Q: The target is sulfate adenylyltransferase subunit 1 from Vibrionaceae, possibly a single domain of it: MAQSEVPLSDQLLADVVWMAESPLEVGRQYDIKVAGKKTVGTFTAIRHQVDINNLQTFSVESLALNGIGLCELNLTESIAVDAYKQCPDTGGFIIIDRLTNVTVGAGMIREALSAPVSEGRTDISAFEVELNALIRKHFPHWDAKDISKLLG

The starting minibinder is: PVEVLANLIEKVLEVRKKNGKLSEEADELLEKLFRIFEPIIRFFDEDDDEEGEEAKEIYAILKKKYEAS

A model of the two together, with the target as the first chain:
């Protein structure tokens, strides 16, 4: 069985509007056009959908046509993340079905999430990593930076 | 694709108008939807697409509706 190498990948939190009758499939590869470039992306989670009538959020396992959701997106290339970090307004993207080449959704990157498995700093202790993770888990509104990306 | 986003914006504008208690939540969602609309316009414009010009016109109409409400 081919085992994919562990490439450097970017995980992102994004607001998404779904525009196709076939619902968003978590784990499915889509073409993502962002910052003038096309890359491959996979949605890894849907944190919630917005109910347009009462503007409350609710849990879903897929995002259907006209759905507005907060999604986690994994990109295989870091180019879009680098452009976003330089200019946040470049975080807009279009989602394209790879089989039909039809636009199936659009979104805007809200923030970059956790680091790839390859980490770049050795002077950060395991305790600091654990504390940082607990803070990010229990106090997400503090928007604490993920320091595990710095291990190396 | 533009039509879905335009319809969503119109629906949220209607909710905002009919339910003043939700106006802050509606404003937050509208700002997100307009922000998603802007890069879509750019992607169509970069392809030298007539849809890009139409999208700009729709965006302007909806933005005026929002600012007037």
């Amino acid at each position: 069985m081919a085992q994919s190498e562990v490439p450097l990948s970017d995980q992102l939190l994004a607001d998404v509007v779904w525009m196709a009758e076939s619902p968003l499939e978590v784990g499915r590869q889509y073409d993502i056009k962002v910052a003038g470039k096309k890359t491959v992306g996979t949605f890894t989670a849907i944190r919630h959908q917005v109910d347009i009538n009462n503007l409350q959020t609710f849990s879903v396992e897929s995002l259907a046509l006209n759905g507005i959701g907060l999604c986690e997106l994994n990109l295989t290339e870091s180019i879009a993340v680098d452009a976003y970090k330089q200019c946040p307004d470049t975080g807009g993207f279009i989602i394209i079905d790879r089989l039909t080449n039809v636009t199936v959704g659009a979104g805007m990157i809200r923030e970059a999430l956790s680091a790839p498995v390859s980490e770049g700093r050795t002077d950060i202790s395991a305790f600091e990593v654990e504390l940082n993770a607990l803070i990010r888990k229990h106090f997400p509104h503090w928007d604490a930076k993920d320091i595990s990306k710095l291990l190396g | 694709p533009v039509e879905v986003l335009a319809n969503l914006i119109e629906k949220v504008l209607e909710v905002r108008k009919k339910n003043g208690k939700l106006s802050e939540e509606a404003d937050e969602l509208l700002e997100k939807l307009f922000r998603i609309f802007e890069p879509i316009i750019r992607f169509f414009d970069e392809d030298d697409d007539e849809e890009g010009e139409e999208a700009k016109e729709i965006y302007a109409i909806l933005k005026k509706k929002y600012e007037a409400s």

A: All structures and outcomes here are computed, with each change's effect inferred from a predicted interface rather than measured.

Q: The first step is Leu33Tyr + Asp47Ser, both in the binder's second helix. Leu33 rests against target Ile68, while Asp47 has no stable contact. What happens?

A: Predicted affinity falls sharply. Tyr33 keeps target Ile68 and adds Val17, and Ser47 stays free. A large, polar-tipped ring may suit this greasy patch poorly, though the two changes cannot be separated.

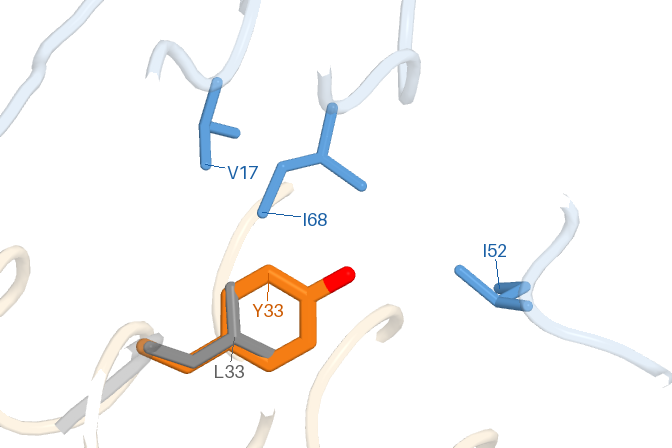
Leu33Tyr is shown with the old side chain in gray, the new one in orange, and target Val17, Ile52 and Ile68 in blue. Dashes in these pictures mark polar contacts in a single prediction; the text follows the consensus of the predictions, so the two can differ.

Q: What about Pro1Trp + Val4Ile? Binder Pro1 grazes target Met19 and Thr103, and Val4, in the first helix, meets target Met19 and Asn66.

A: The pair ranks worse than the start. Trp1 settles against target Met19, Ile4 keeps both partners, and binder Ile40 gains target Ile94. These contacts do not explain the decline.

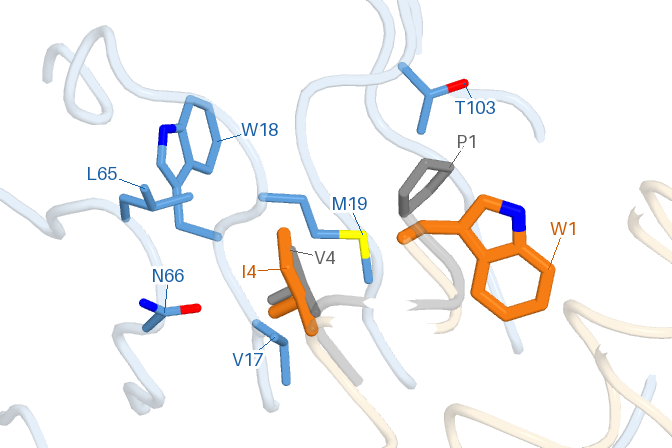
Pro1Trp + Val4Ile is shown near target Met19, Asn66 and Thr103.

Q: Binder Leu8, in the first helix, touches target Ile52, Asn66 and Ile68, and binder Leu29 reaches that same Ile68 from the second. How does Leu8Glu + Leu29Phe fare?

A: It ranks far worse, and neither new residue can be placed reliably. Burying a charge among isoleucines is a plausible cost, but the bulkier ring may also contribute.

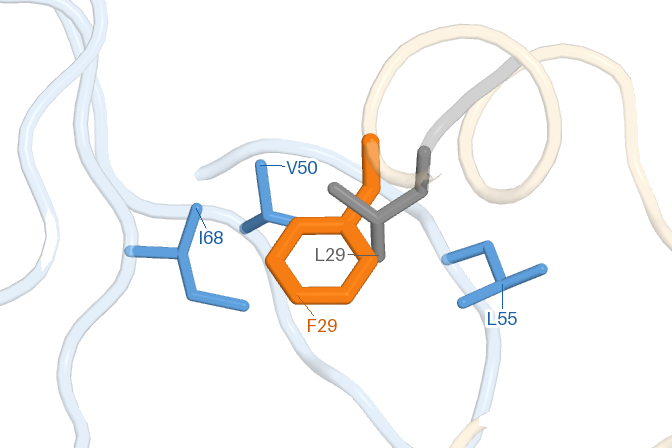
Leu29Phe is laid onto the earlier design's pose beside target Val50, Leu55 and Ile68.

Q: And Leu29Trp + Phe43Leu? Leu29 contacts target Ile68, while Phe43, further along the second helix, lies against target Lys33 and Ile94.

A: Predicted affinity falls. Trp29 spreads across target Val50, Leu55 and Ile68, but Leu43 only skims the surface. Other contacts shift both ways, with binder Leu33 losing target Ile68. The indole may displace its neighbors, or the smaller residue at 43 may cover too little.

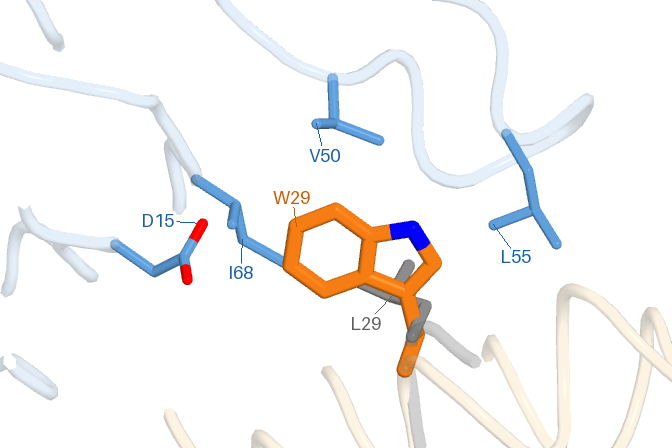
Leu29Trp appears with target Val50, Leu55 and Ile68.

Q: Binder Lys11 leans on target Ile52 from the first helix. What does Lys11Arg do?

A: The ranking hardly moves, so the start remains the best design so far. Arg11 also meets target Ile52, probably because both side chains offer a hydrocarbon stem beneath a positive tip.

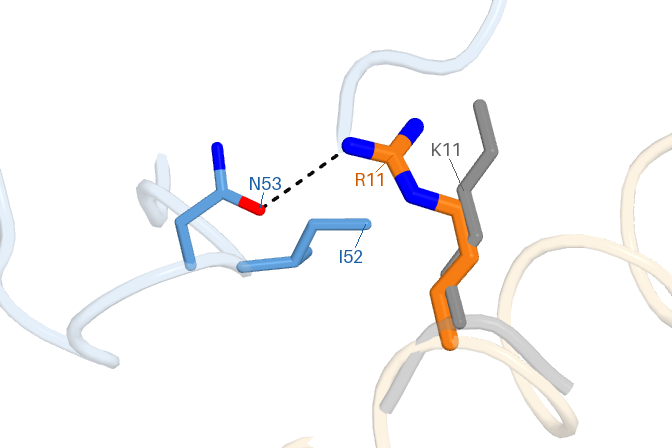
Lys11Arg is drawn beside target Ile52 and Asn53.

Q: Next is Leu8Ile + Phe43Met, where Leu8 touches target Ile52, Asn66 and Ile68, and Phe43 touches target Lys33 and Ile94. What follows?

A: Predicted affinity is about level, and the pair is not kept. Ile8 retains the same partners, while Met43 keeps target Ile94 and trades Lys33 for Thr103. Both sites seem to accept these similarly sized nonpolar replacements, at least together.

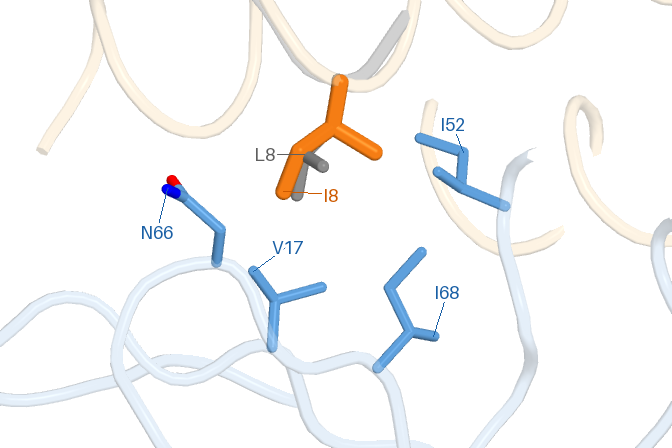
Leu8Ile is shown among target Val17, Ile52, Asn66 and Ile68.

Q: What of Lys32Leu + Tyr66Trp? Lys32, in the second helix, forms a salt bridge with target Asp15 and sits near the positive target Arg110. Tyr66, in the third helix, has no lasting target contact.

A: This ranks better and becomes the best design so far. Leu32 gives up the salt bridge but still touches target Asp15 and adds Met108, while binder Ile40 gains target Ile94. Relieving charge repulsion and adding nonpolar contact may outweigh the lost bridge. Trp66 stays off the interface, though its contribution cannot be excluded.

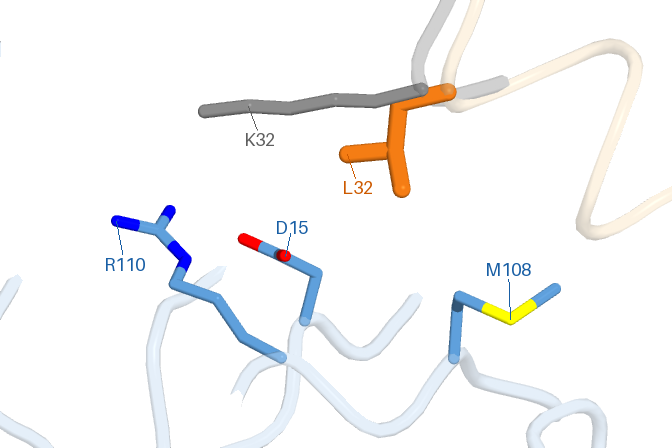
Lys32Leu appears with target Asp15, Met108 and Arg110.

Q: From that design comes Ala26Glu + Leu33Val, both in the second helix. Ala26 brushes target Leu55, and Leu33 meets target Ile68. How does it compare?

A: Predicted affinity falls steeply. Glu26 lies against target Leu55 and Val33 keeps target Ile68. Binder Glu28 gains a salt bridge to target Lys85, but binder Val4, Leu5 and Leu8 lose target Asn66, Val17 and Ile52, respectively. The pair may shift the binder at the first helix's expense.

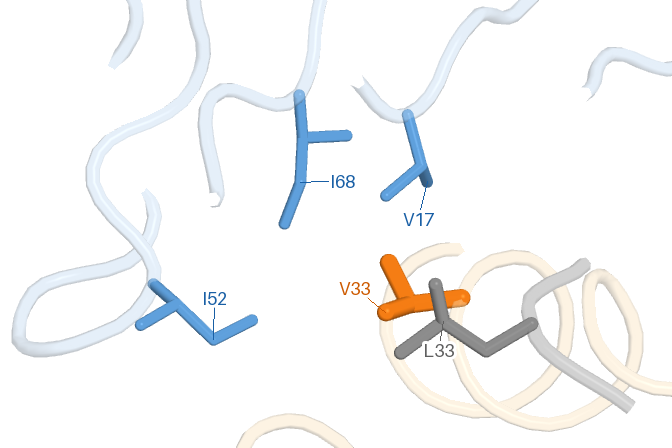
Leu33Val is drawn near target Val17, Ile52 and Ile68.

Q: What about Pro1Ser alone, at the binder's tip, where proline makes only glancing contact with target Met19?

A: Predicted affinity rises, and Ser1 joins Leu32 and Trp66 in the best design so far. Serine touches target Met19 just as lightly, so the contacts offer no explanation. It might provide a better start for the first helix.

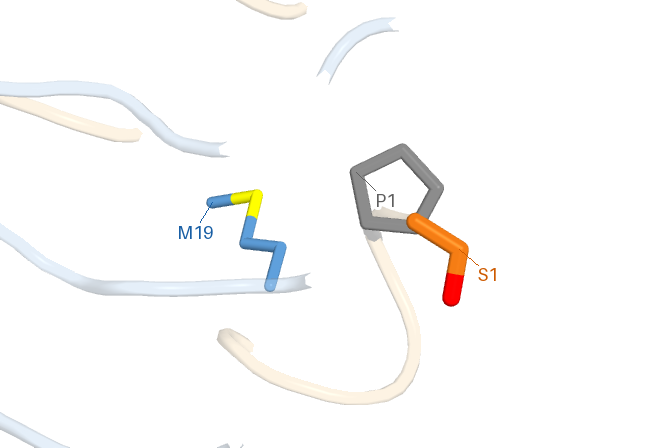
Pro1Ser is shown beside target Met19.

Q: Binder Ser1 now grazes target Met19, as binder Ala26 does target Leu55. What comes of Ser1Ala + Ala26Met?

A: It ranks worse. Ala1 remains peripheral and Met26 presses on target Leu55, but binder Val15 loses that leucine and binder Leu8 loses target Ile52. Methionine may crowd out existing contacts, and removing the serine may cost something too.

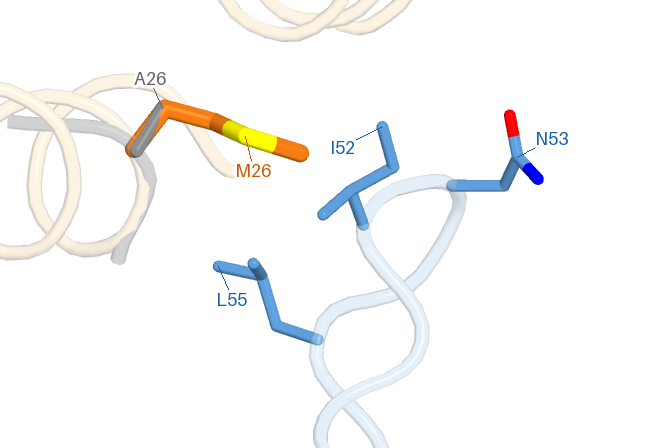
Ala26Met appears with target Ile52, Asn53 and Leu55.

Q: How about Ile36Leu + Ile40Met in the second helix? Ile36 covers target Ala106 and Gly107, and Ile40 touches target Met19, Ile94 and Ala106.

A: The ranking is essentially unchanged, so both isoleucines stay. Leu36 adds target Val17 and Met108, and Met40 swaps target Ile94 for Thr103. Elsewhere there are gains, but binder Leu33 loses target Ile68. The nonpolar packing seems rearranged without net benefit.

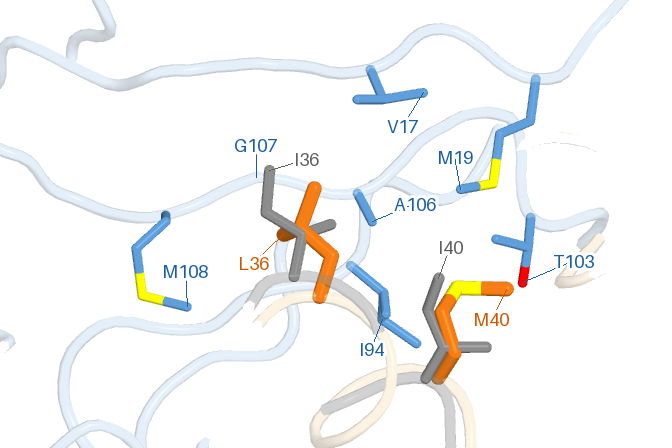
Ile36Leu + Ile40Met is shown with target Val17, Met19, Ile94, Thr103, Ala106, Gly107 and Met108.

Q: What does Leu8Thr do, given that the leucine spans target Ile52, Asn66 and Ile68?

A: Predicted affinity falls. Of those partners, Thr8 retains only Ile68, although binder Val4 picks up target Leu65. Threonine is probably too short and polar to bridge the target's isoleucines as leucine or isoleucine can.

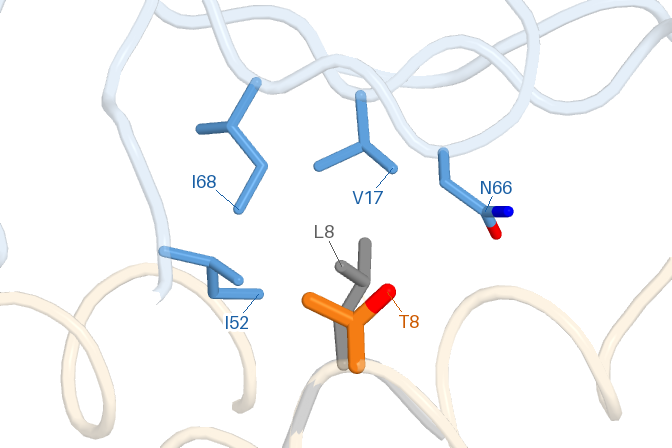
Leu8Thr is drawn among target Val17, Ile52, Asn66 and Ile68.

Q: And Leu29Asn + Phe43Leu, replacing the binder leucine on target Ile68 and the ring on target Lys33 and Ile94?

A: That step ranks far worse. Asn29 leaves target Ile68 for Val50 and hydrogen-bonds to the backbone of target Leu55, while Leu43 meets target Gly92, Phe93 and Ile94. Binder Val4 and Leu8 both lose contacts, suggesting a shifted pose that the hydrogen bond cannot make up for.

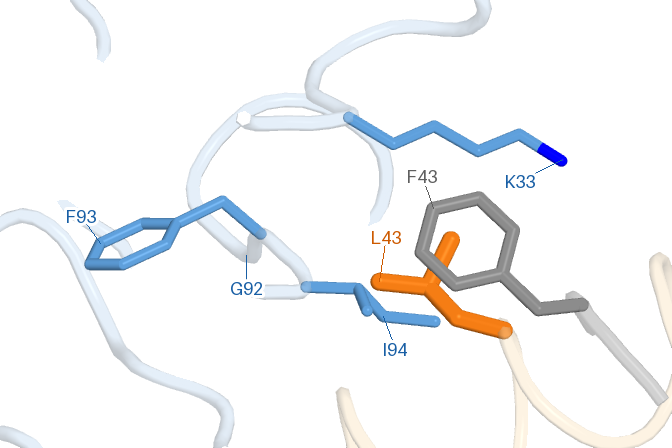
Phe43Leu appears with target Lys33, Gly92, Phe93 and Ile94.

Q: Binder Val4 sits against target Met19 and Asn66, and binder Arg35, in the second helix, against target Met108. How does Val4Gln + Arg35Phe do?

A: There is a large fall in predicted affinity. Phe35 keeps target Met108, but Gln4 makes only faint contact, and binder Leu8 and Val12 both lose target Ile52. A longer, polar residue at 4 may unseat the first helix, though neither change is isolated.

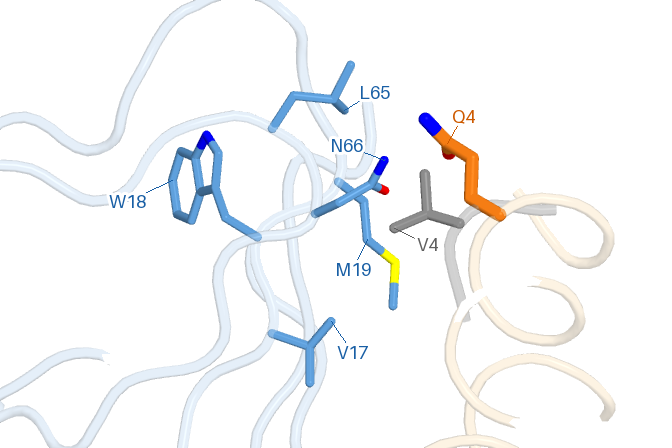
Val4Gln is shown near target Met19, Leu65 and Asn66.

Q: What about Lys11Leu + Leu29Trp, whose original residues touch target Ile52 and Ile68, respectively?

A: It ranks much worse. Leu11 keeps target Ile52, and Trp29 again reaches target Val50, Leu55 and Ile68, so the contacts leave the drop unexplained. Both designs carrying Trp29 decline, which hints at a poor fit, but each includes another change.

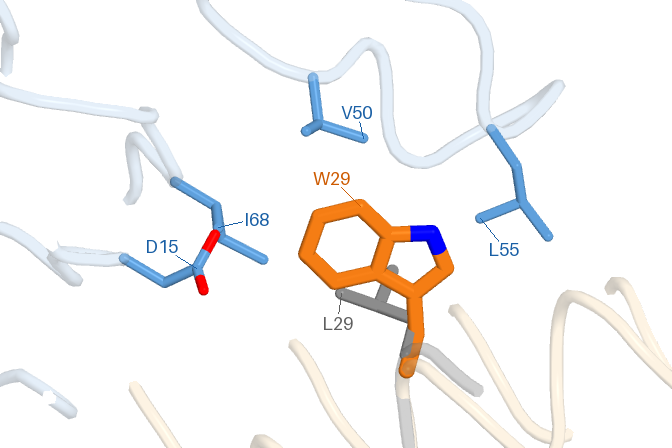
Leu29Trp is drawn beside target Asp15, Val50, Leu55 and Ile68.

Q: Val4Tyr + Phe43Trp alters the valine on target Met19 and Asn66 and the phenylalanine on target Lys33 and Ile94. What is the result?

A: Predicted affinity falls a long way. Tyr4 keeps target Met19 but exchanges Asn66 for Leu65, while Trp43 holds the same partners as before. One or both larger rings may be too bulky to sit well.

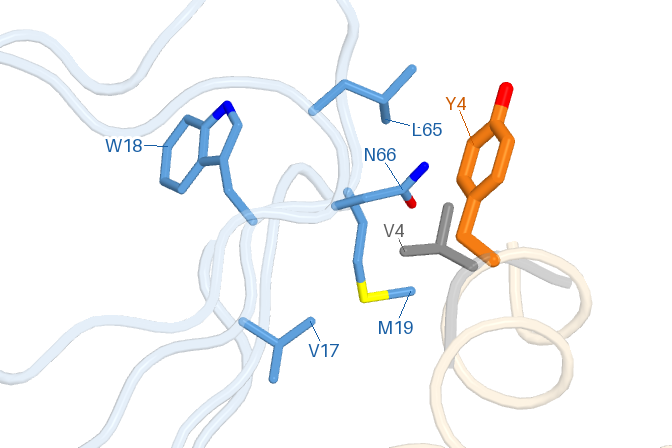
Val4Tyr appears with target Met19, Leu65 and Asn66.

Q: How does Lys11Arg fare on the best design so far, where the lysine still rests on target Ile52?

A: Once again it ranks about the same, and lysine stays. Arg11 preserves the contact, consistent with the two being interchangeable here.

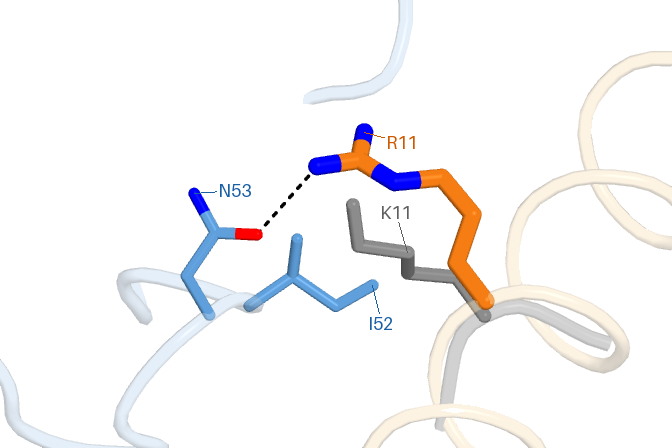
Lys11Arg is shown next to target Ile52 and Asn53.

Q: And Asp47Asn, at a second-helix position with no persistent target contact?

A: Predicted affinity holds steady, and the change is not carried forward. Asn47 also makes no regular contact, so this charge probably matters little.

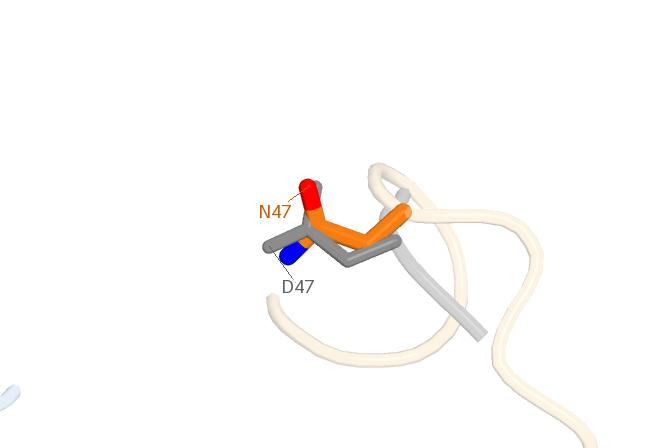
Asp47Asn is shown with no target residue near enough to draw.

Q: What happens with Leu29Glu alone, replacing the leucine that meets target Ile68?

A: The design ranks far worse, and its placement on the target becomes uncertain. A carboxylate is probably costly to bury beside target Val50, Leu55 and Ile68, whose side chains cannot replace the water it sheds.

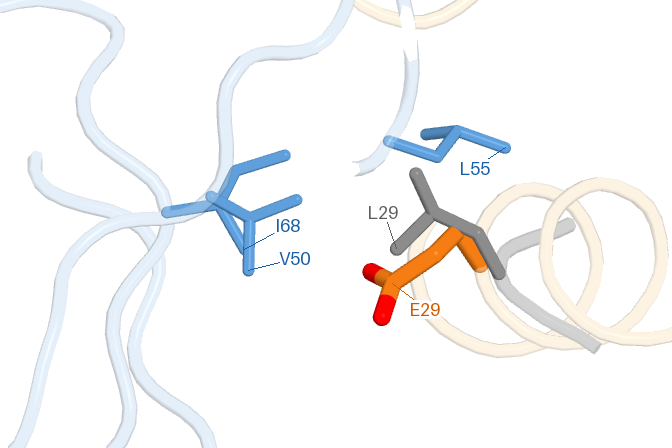
Leu29Glu is drawn with target Val50, Leu55 and Ile68.

Q: Which design is best overall?

A: The one carrying Pro1Ser + Lys32Leu + Tyr66Trp: SVEVLANLIEKVLEVRKKNGKLSEEADELLELLFRIFEPIIRFFDEDDDEEGEEAKEIYAILKKKWEAS

It ranks better than the start, and its confidently predicted interface also includes a salt bridge from binder Glu46 to target Lys33.

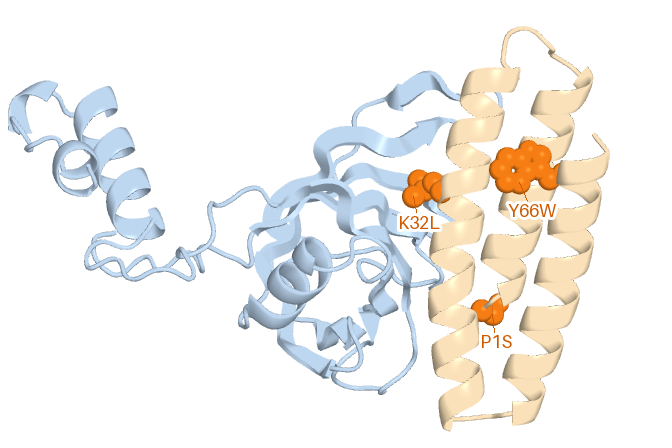
The whole final complex shows the target in pale blue and the binder in pale orange, with Pro1Ser + Lys32Leu + Tyr66Trp as orange spheres.

Q: What does this target want from a binder?

A: The predictions favor a largely nonpolar face of moderately sized side chains on the first two helices. Binder Val4, Leu5, Leu8 and Val12 cover target Val17, Met19, Ile52 and Asn66, while binder Leu8, Leu29 and Leu33 converge on target Ile68. Single changes support leucine at 8 over threonine, and at 29 over glutamate. The case for Val4 and Leu33 rests on paired changes.

Binder positions 36, 40 and 43 extend that face toward target Ala106 and Ile94, apparently tolerating leucine at 36 and methionine at the other two. Leucine looks preferable to lysine at 32, near target Met108 and Arg110, although it arrives together with Trp66. Serine is favored at 1, and lysine or arginine serves at 11.

The predictions argue against charged or polar residues at 8 and 29 and, less certainly, against large rings at 4, 29 and 33. They also discourage adding contacts in one place when the first helix loses its hold on target Ile52 in exchange.